# Reading a Nanobody Interface on a Helix-Turn-Helix Protein

The target is the HTH cro/C1-type domain-containing protein from Eubacteriales.

Target sequence: METITTGKRLKALREDRGLSQSQLAKKADINSRVLQTYEQDDRDIAGAKLKTLLKVCVALECRLEDIVTDDETLALIAAYNRR

Starting nanobody, with both chains numbered sequentially: DVQLVESGGGLVQPGGSLRLSCAYSGSISDIYVMDWYRQAPGKERELVAGILTLKSLPADSTNYADSVKGRFTISRDSAKNTVYLQMNSLKPEDTAVYYCNALDVRGGATYDYWGQGTQVTVSS

Predicted structure:
Amino acid sequence: METITTGKRLKALREDRGLSQSQLAKKADINSRVLQTYEQDDRDIAGAKLKTLLKVCVALECRLEDIVTDDETLALIAAYNRR
Amino acid sequence: DVQLVESGGGLVQPGGSLRLSCAYSGSISDIYVMDWYRQAPGKERELVAGILTLKSLPADSTNYADSVKGRFTISRDSAKNTVYLQMNSLKPEDTAVYYCNALDVRGGATYDYWGQGTQVTVSS
Repeated sequence: METITTGKRLKALREDRGLSQSQLAKKADINSRVLQTYEQDDRDIAGAKLKTLLKVCVALECRLEDIVTDDETLALIAAYNRR
Repeated sequence: DVQLVESGGGLVQPGGSLRLSCAYSGSISDIYVMDWYRQAPGKERELVAGILTLKSLPADSTNYADSVKGRFTISRDSAKNTVYLQMNSLKPEDTAVYYCNALDVRGGATYDYWGQGTQVTVSS
């Protein structure tokens, strides 16, 4: 099974919501070229500023754990949500 | 697959102590979060204590429900694949089935595993 990346998760969620890259960028108030770099795995969105990541999650109506793939980050999110 | 087996439950008088164990086994590489939950009859299951272990943290991070702080202590022995719940100064309201939960993370996804539970009864 191919390992899924943050970029692939981001793209899949965007397409599932019926949004183009430019539509998502506008909805999340982020630069569309930066969004492209996240989807292409040129830059990891999990390393973006927290506000940027959260704006994308709000625009996609998703949770952080739907995008993030790093094991320790997923564990931290789970621990955080359980409090 | 991952299997969790709780043990150490039983009948104890108020003010007594019990130590619960949760042994985990199966196809596991790393378990990052281990929690104890409890459920009394007619009540919702509630988190009692949790322990978070990460390579990026210098020590395990623990948390407790307010109702058990100062009385219960969670600990983990990774060499034995076991998490413990030391329960001191037990009260009748601690009576419940106690469940162990483990979070496994594989390939960018999380998987929760649950034990079948162990009964703790504190009778006055």

Everything said here about structure or binding comes from computational prediction, not from measurement.

## CDR1 and CDR2 beside Asp71 and Glu72

The first variant carries Tyr32Leu, in CDR1, and is compared with the starting design, which serves as the first incumbent. The likely effect of Tyr32Leu is that binding gets neither stronger nor weaker. In the incumbent, the binder's Tyr32 lies against the target's Asp71, Glu72 and Ala75. Leu32 holds no steady contact with the target, but its neighbours step in: Ile31 now meets Asp71 and Glu72, and Val33 meets Ala75. This replacement contact probably offsets the loss of the aromatic ring. With no predicted gain, the incumbent keeps Tyr32.

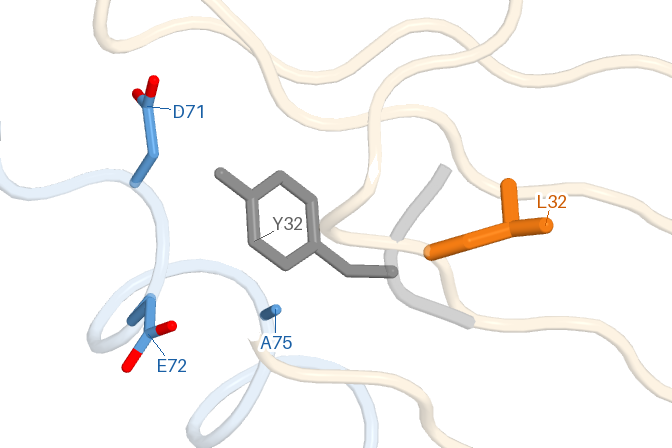
Close-up of Tyr32Leu, with the old side chain in gray, the new one in orange and the target's Asp71, Glu72 and Ala75 in blue. Here and below, any dashes link polar atoms that lie close in one sampled model; the discussion ignores those that don't recur across predictions.

The next variant carries Leu54Trp, in CDR2. Our model estimates that Leu54Trp greatly diminishes binding. Leu54 of the binder sits against the target's Glu72 and Leu76, a mixed spot where one residue is charged and the other is greasy. The model cannot place Trp54 reliably, so no new contact can be read from it. Tryptophan is much larger than leucine, and a likely reason is that the space available here does not suit the extra bulk. Leu54 stays.

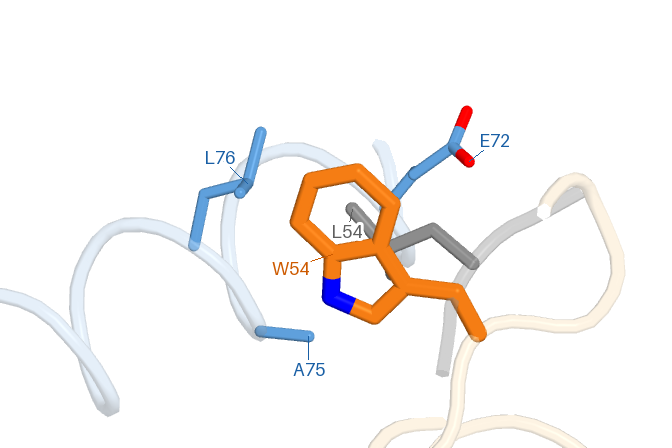
Close-up of Leu54Trp, with the target's Glu72, Ala75 and Leu76.

Two positions further along CDR2, the mutation is Ser56Asp. The model suggests that Ser56Asp leaves affinity for the target lower than before. Ser56 is bonded twice to the target's Glu72, once through its backbone and once through its side-chain hydroxyl. Asp56 has no dependable modelled position. Aspartate brings a negative charge to a place where the target already presents one, and repulsion between the two is a plausible cause. The incumbent keeps Ser56.

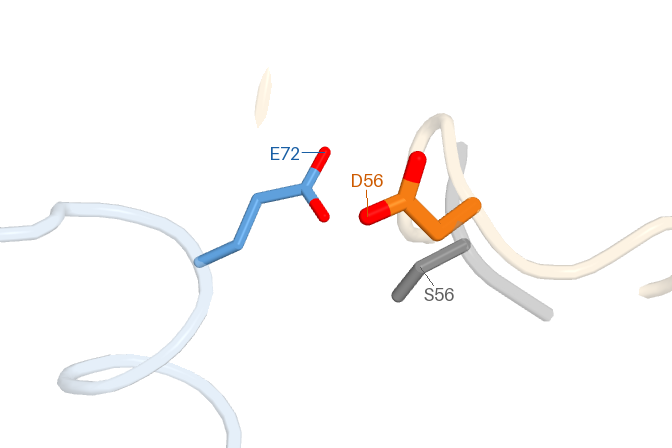
Close-up of Ser56Asp, with the target's Glu72.

## CDR3 along the helix of Leu74 and Ala78

The mutation Thr110Tyr lies in CDR3. The likely effect of Thr110Tyr is that binding gets stronger. Thr110 makes only slight contact with the target's Leu74. Tyr110 lies against Glu65, Leu74 and Ala78, and its side chain also hydrogen-bonds to the backbone of Leu74. CDR1 and CDR2 shift as well: Ile31 gains contact with Asp71 and Glu72, and Leu52 with Ala75, while Tyr32 gives up Asp71 and Ala75. The larger aromatic side chain probably helps by covering more of this surface. Thr110Tyr is carried forward, and the design that holds it is the new incumbent.

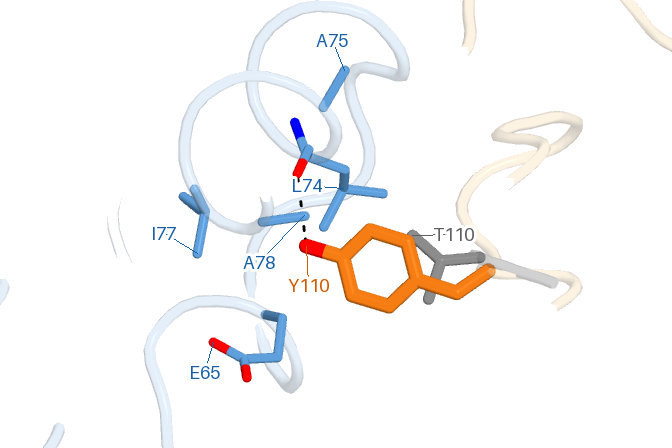
Close-up of Thr110Tyr, with the target's Glu65, Leu74, Ala75, Ile77 and Ala78.

The same position then takes Tyr110Val. Our model estimates that Tyr110Val diminishes binding. Valine is left with a slight touch on the target's Leu74; the contacts with Glu65 and Ala78 go, and so does the hydrogen bond. The binder's Asp35 and Tyr37 gain packing against Arg82, which evidently does not make up the difference. Valine is nonpolar but short, so its size is the probable shortcoming. Tyr110 stays.

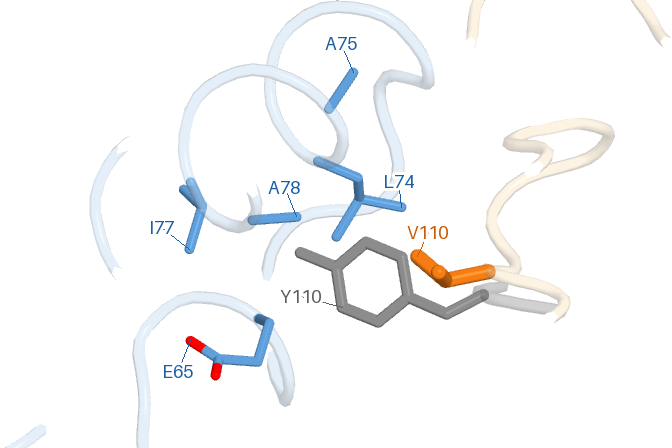
Close-up of Tyr110Val, with the target's Glu65, Leu74, Ala75, Ile77 and Ala78.

Tyr110Phe is a narrower change, since it removes only the hydroxyl. The model suggests that Tyr110Phe leaves affinity for the target lower than before. Phe110 keeps all the packing of its predecessor, against the target's Glu65, Leu74 and Ala78. What disappears is the hydrogen bond to the backbone of Leu74. Because the ring and its contacts remain, the predicted loss most likely reflects that missing bond. The incumbent keeps Tyr110.

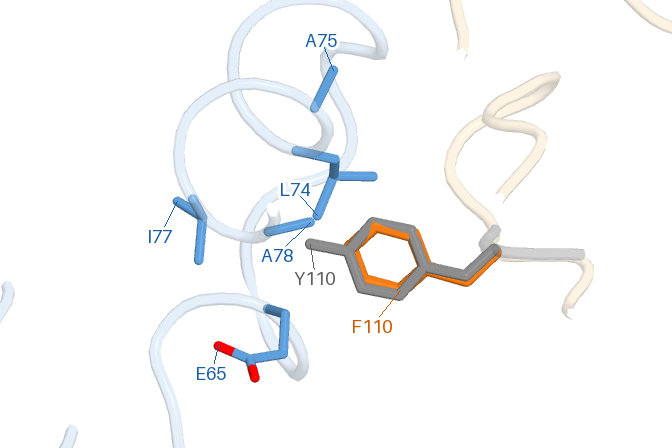
Close-up of Tyr110Phe, with the target's Glu65, Leu74, Ala75, Ile77 and Ala78.

Also in CDR3, the mutation Gly107Tyr replaces the smallest residue with a large one. The likely effect of Gly107Tyr is that binding gets weaker. Gly107 is joined to the target's Asp71 by a hydrogen bond from its backbone. Tyr107 lies against Met1 instead, and the bond to Asp71 is gone. Elsewhere, Tyr32 recovers Asp71 and Ala75, but Ile31 loses Asp71 and Glu72, and Leu103 loses Arg82. The new contact with Met1 seems a poor exchange for these losses, perhaps because the bulky side chain disturbs the loop. Gly107 stays.

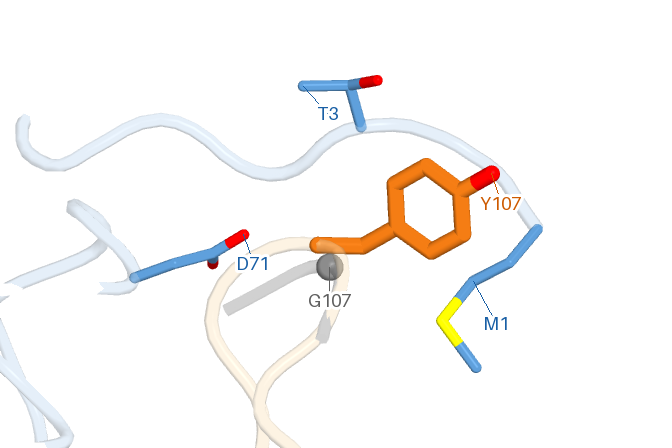
Close-up of Gly107Tyr, with the target's Met1, Thr3 and Asp71.

## The Arg82 contact and the middle of the interface

Attention returns to CDR1 with Asp35Phe. Our model estimates that Asp35Phe diminishes binding. Asp35 forms a salt bridge with the target's Arg82. Phe35 still packs against that arginine but cannot pair with its charge. Val33 gains Ala75, while Asn63, in the framework, loses both its hydrogen bond and its packing on Arg83. The simplest inference is that a positively charged arginine is better served by a negative partner than by a neutral ring. Asp35 remains in the incumbent.

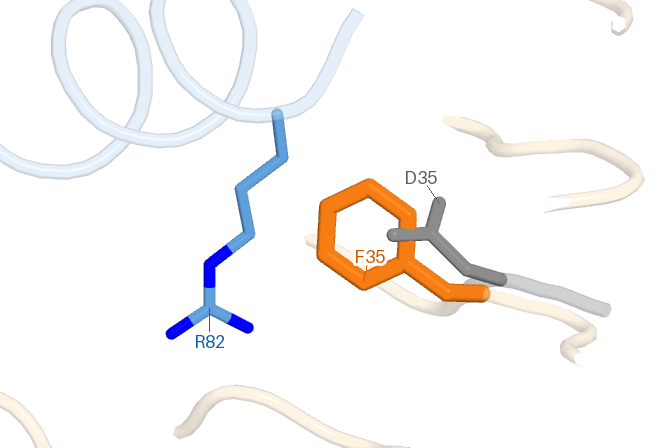
Close-up of Asp35Phe, with the target's Arg82.

In CDR3, the mutation Val105Arg exchanges a compact nonpolar side chain for a long, charged one. The model suggests that Val105Arg leaves affinity for the target far lower than before. Val105 packs against the target's Asp71, Leu74 and Ala75. Arg105 has no position the model can settle on, even though Asp71 is a potential partner for its charge. Two of the three residues contacted by valine are nonpolar, and a large charged group is probably a poor fit among them. Val105 stays.

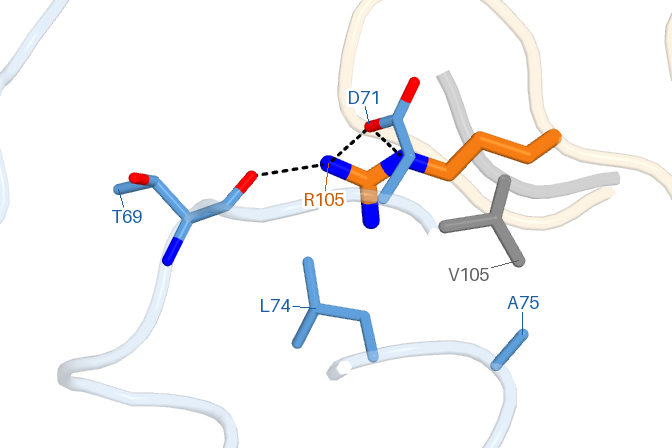
Close-up of Val105Arg, with the target's Thr69, Asp71, Leu74 and Ala75.

CDR2 is revisited with Leu54Asp. The likely effect of Leu54Asp is that binding gets much weaker. Leu54 packs on the target's Glu72 and Leu76; Asp54 instead sets a negative charge close to that of Glu72. The hydrogen bonds that Lys55 and Ser56 make to Glu72 all vanish, and the packing Asp35 gains on Arg82 is little compensation. Repulsion between like charges is the likely cause. The incumbent keeps Leu54.

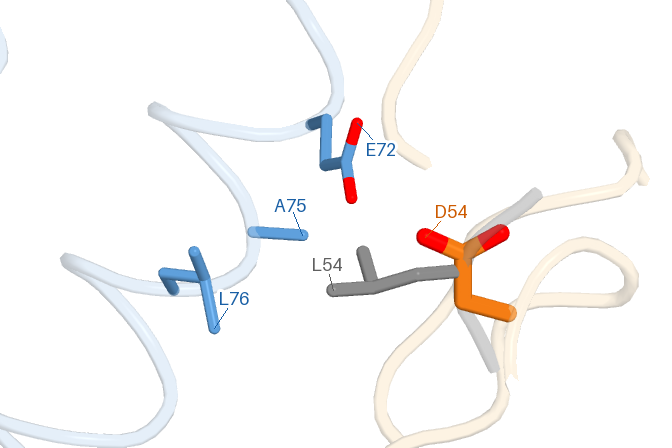
Close-up of Leu54Asp, with the target's Glu72, Ala75 and Leu76.

## Position 31 of CDR1

The next mutation is Ile31Asn. Our model estimates that Ile31Asn boosts binding. Ile31 packs on the target's Asp71 and Glu72, and Asn31 touches the same two residues. Val33 and Leu52 each gain contact with Ala79. Asparagine is polar where isoleucine is not, which may suit a surface of two acidic residues better, although no new hydrogen bond appears to confirm it. Ile31Asn is carried forward, joining Thr110Tyr in the new incumbent.

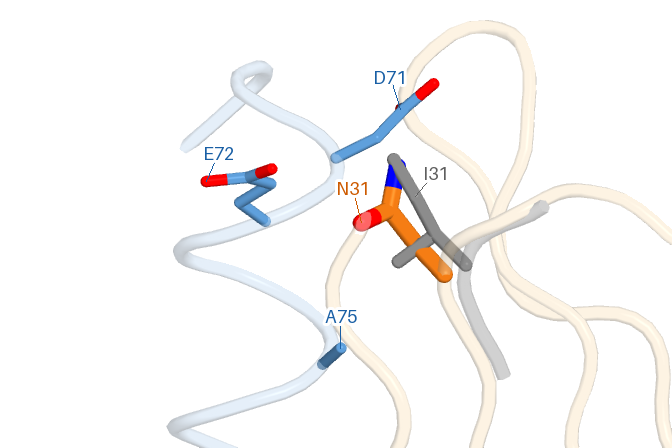
Close-up of Ile31Asn, with the target's Asp71, Glu72 and Ala75.

Asn31Gln keeps the same amide group and lengthens the side chain. The model suggests that Asn31Gln leaves affinity for the target lower than before. Gln31 still packs on the target's Glu72 but no longer on Asp71, and the backbone hydrogen bond from Lys55 to Glu72 is lost. As the chemical group is unchanged, the added length is the probable problem. Asn31 stays.

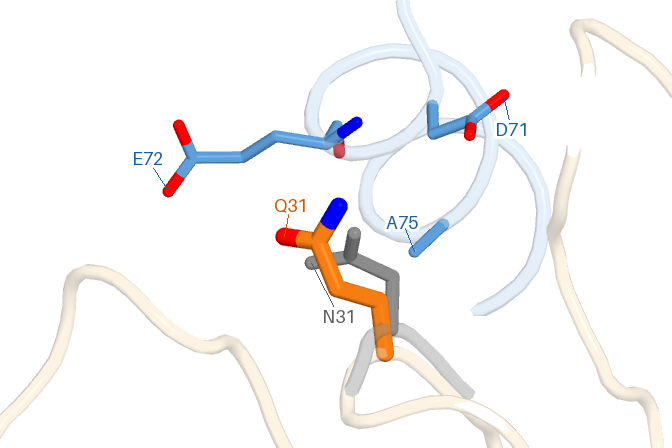
Close-up of Asn31Gln, with the target's Asp71, Glu72 and Ala75.

Asn31Lys places a positive charge beside the two acidic residues. The likely effect of Asn31Lys is that binding gets weaker. Lys31 keeps contact with both Asp71 and Glu72 of the target, and Asp35 and Leu47 gain packing on Arg82. Against this, the backbone hydrogen bonds from Lys55 and Ser56 to Glu72 disappear, as does the hydrogen bond between Asn63 and Arg83. Opposite charge alone therefore does not secure an advantage; the lost hydrogen bonds may outweigh it. The incumbent keeps Asn31.

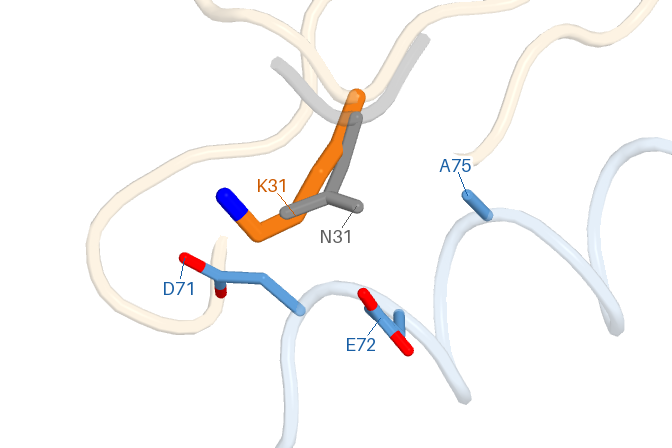
Close-up of Asn31Lys, with the target's Asp71, Glu72 and Ala75.

## Positions 109 and 110 of CDR3

The mutation Ala109Tyr falls next to Tyr110. Our model estimates that Ala109Tyr boosts binding. Ala109 only grazes the target's Asp71 and Leu74. Tyr109 packs on Ile4 instead, a residue that alanine does not reach. The gain probably comes from the larger side chain covering this nonpolar residue. Ala109Tyr is carried forward, so the incumbent now holds Thr110Tyr, Ile31Asn and Ala109Tyr.

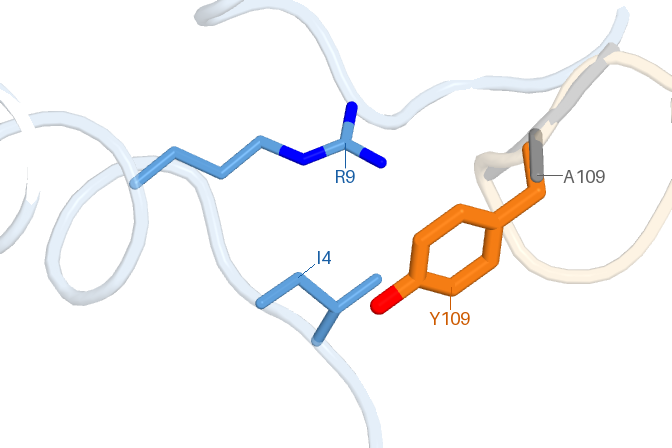
Close-up of Ala109Tyr, with the target's Ile4 and Arg9.

Tyr109Leu tries a smaller, nonpolar side chain at that position. The model suggests that Tyr109Leu leaves affinity for the target lower than before. Leu109 loses Ile4 and has only faint contact with the target's Arg9, Asp71 and Leu74. Although leucine is greasy enough for Ile4, it is probably too small to cover it from here. Tyr109 stays.

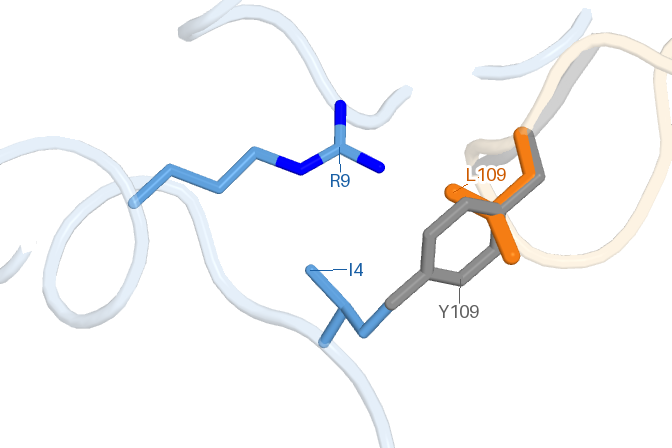
Close-up of Tyr109Leu, with the target's Ile4 and Arg9.

Tyr110Thr restores the original residue at position 110 while keeping the other accumulated mutations. The likely effect of Tyr110Thr is that binding gets weaker. Thr110 gives up the packing on the target's Glu65 and Ala78 and the hydrogen bond to the Leu74 backbone, retaining a light touch on Leu74. Asp35 gains packing on Arg82. Threonine has a hydroxyl, but it is small, and here it makes no such bond. Tyr110 remains.

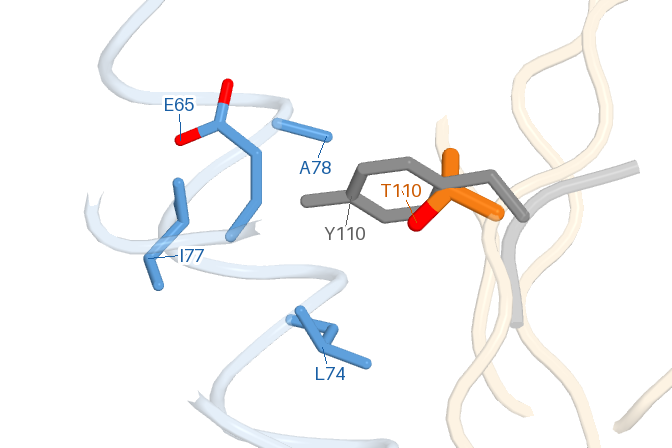
Close-up of Tyr110Thr, with the target's Glu65, Leu74, Ile77 and Ala78.

Tyr109Ile puts a branched nonpolar side chain at position 109. Our model estimates that Tyr109Ile diminishes binding. Ile109 no longer packs on the target's Ile4 and barely meets Arg9 and Leu74. As with leucine, limited size is the likely reason. The incumbent keeps Tyr109.

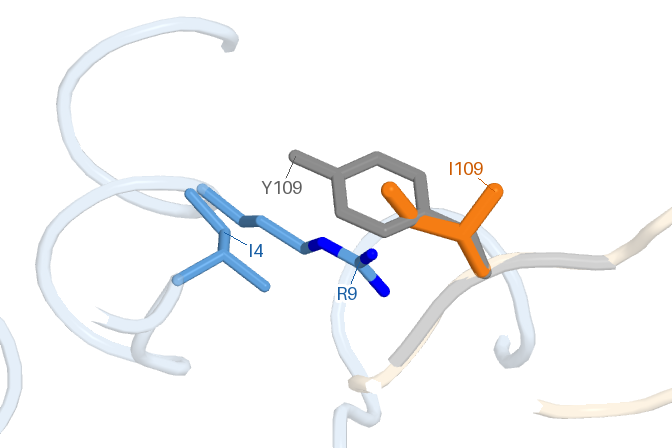
Close-up of Tyr109Ile, with the target's Ile4 and Arg9.

## The best design

The best design is the starting nanobody with Ile31Asn + Ala109Tyr + Thr110Tyr. It is predicted to bind far better than the start, and its interface is modelled with confidence.

Best design: DVQLVESGGGLVQPGGSLRLSCAYSGSISDNYVMDWYRQAPGKERELVAGILTLKSLPADSTNYADSVKGRFTISRDSAKNTVYLQMNSLKPEDTAVYYCNALDVRGGYYYDYWGQGTQVTVSS

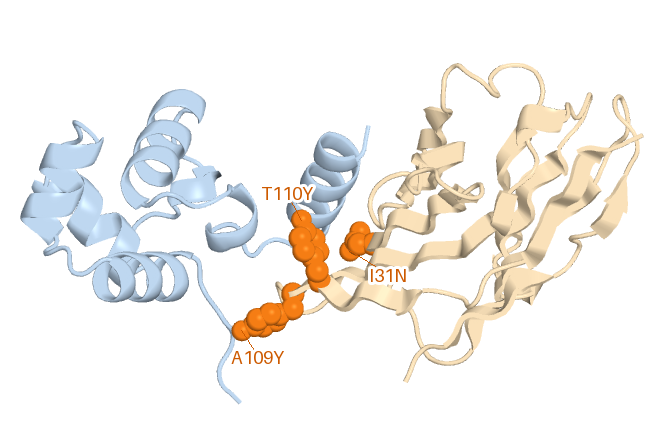
The whole complex, with the target in pale blue, the binder in pale orange and the side chains that differ from the start shown as orange spheres.

## What this target asks of a binder

The predictions favor a large aromatic side chain at CDR3 position 110, able both to pack on Glu65, Leu74 and Ala78 and to hydrogen-bond to the Leu74 backbone. Tyrosine does both; phenylalanine only packs, and valine and threonine do neither. At position 109, tyrosine reaches Ile4, whereas alanine, leucine and isoleucine do not. Whether its hydroxyl matters there is untested.

Around Asp71 and Glu72, they favor a short polar residue at position 31: asparagine is preferred to isoleucine, glutamine and lysine, though the contacts only partly explain why. Position 32 appears tolerant, at least for leucine in the starting design. Leu54 and Ser56 are best left alone, and added negative charge near Glu72 is best avoided. Position 54, beside Glu72 and Leu76, also appears unsuited to a side chain as large as tryptophan.

Arg82 calls for negative charge, supplied by Asp35 and Asp112, although only Asp35 is tested. Val105 should stay compact and nonpolar against Leu74 and Ala75, and Gly107 small, with its backbone bonded to Asp71. A new contact is worth little, on these predictions, if it costs the hydrogen bonds and salt bridges already in place.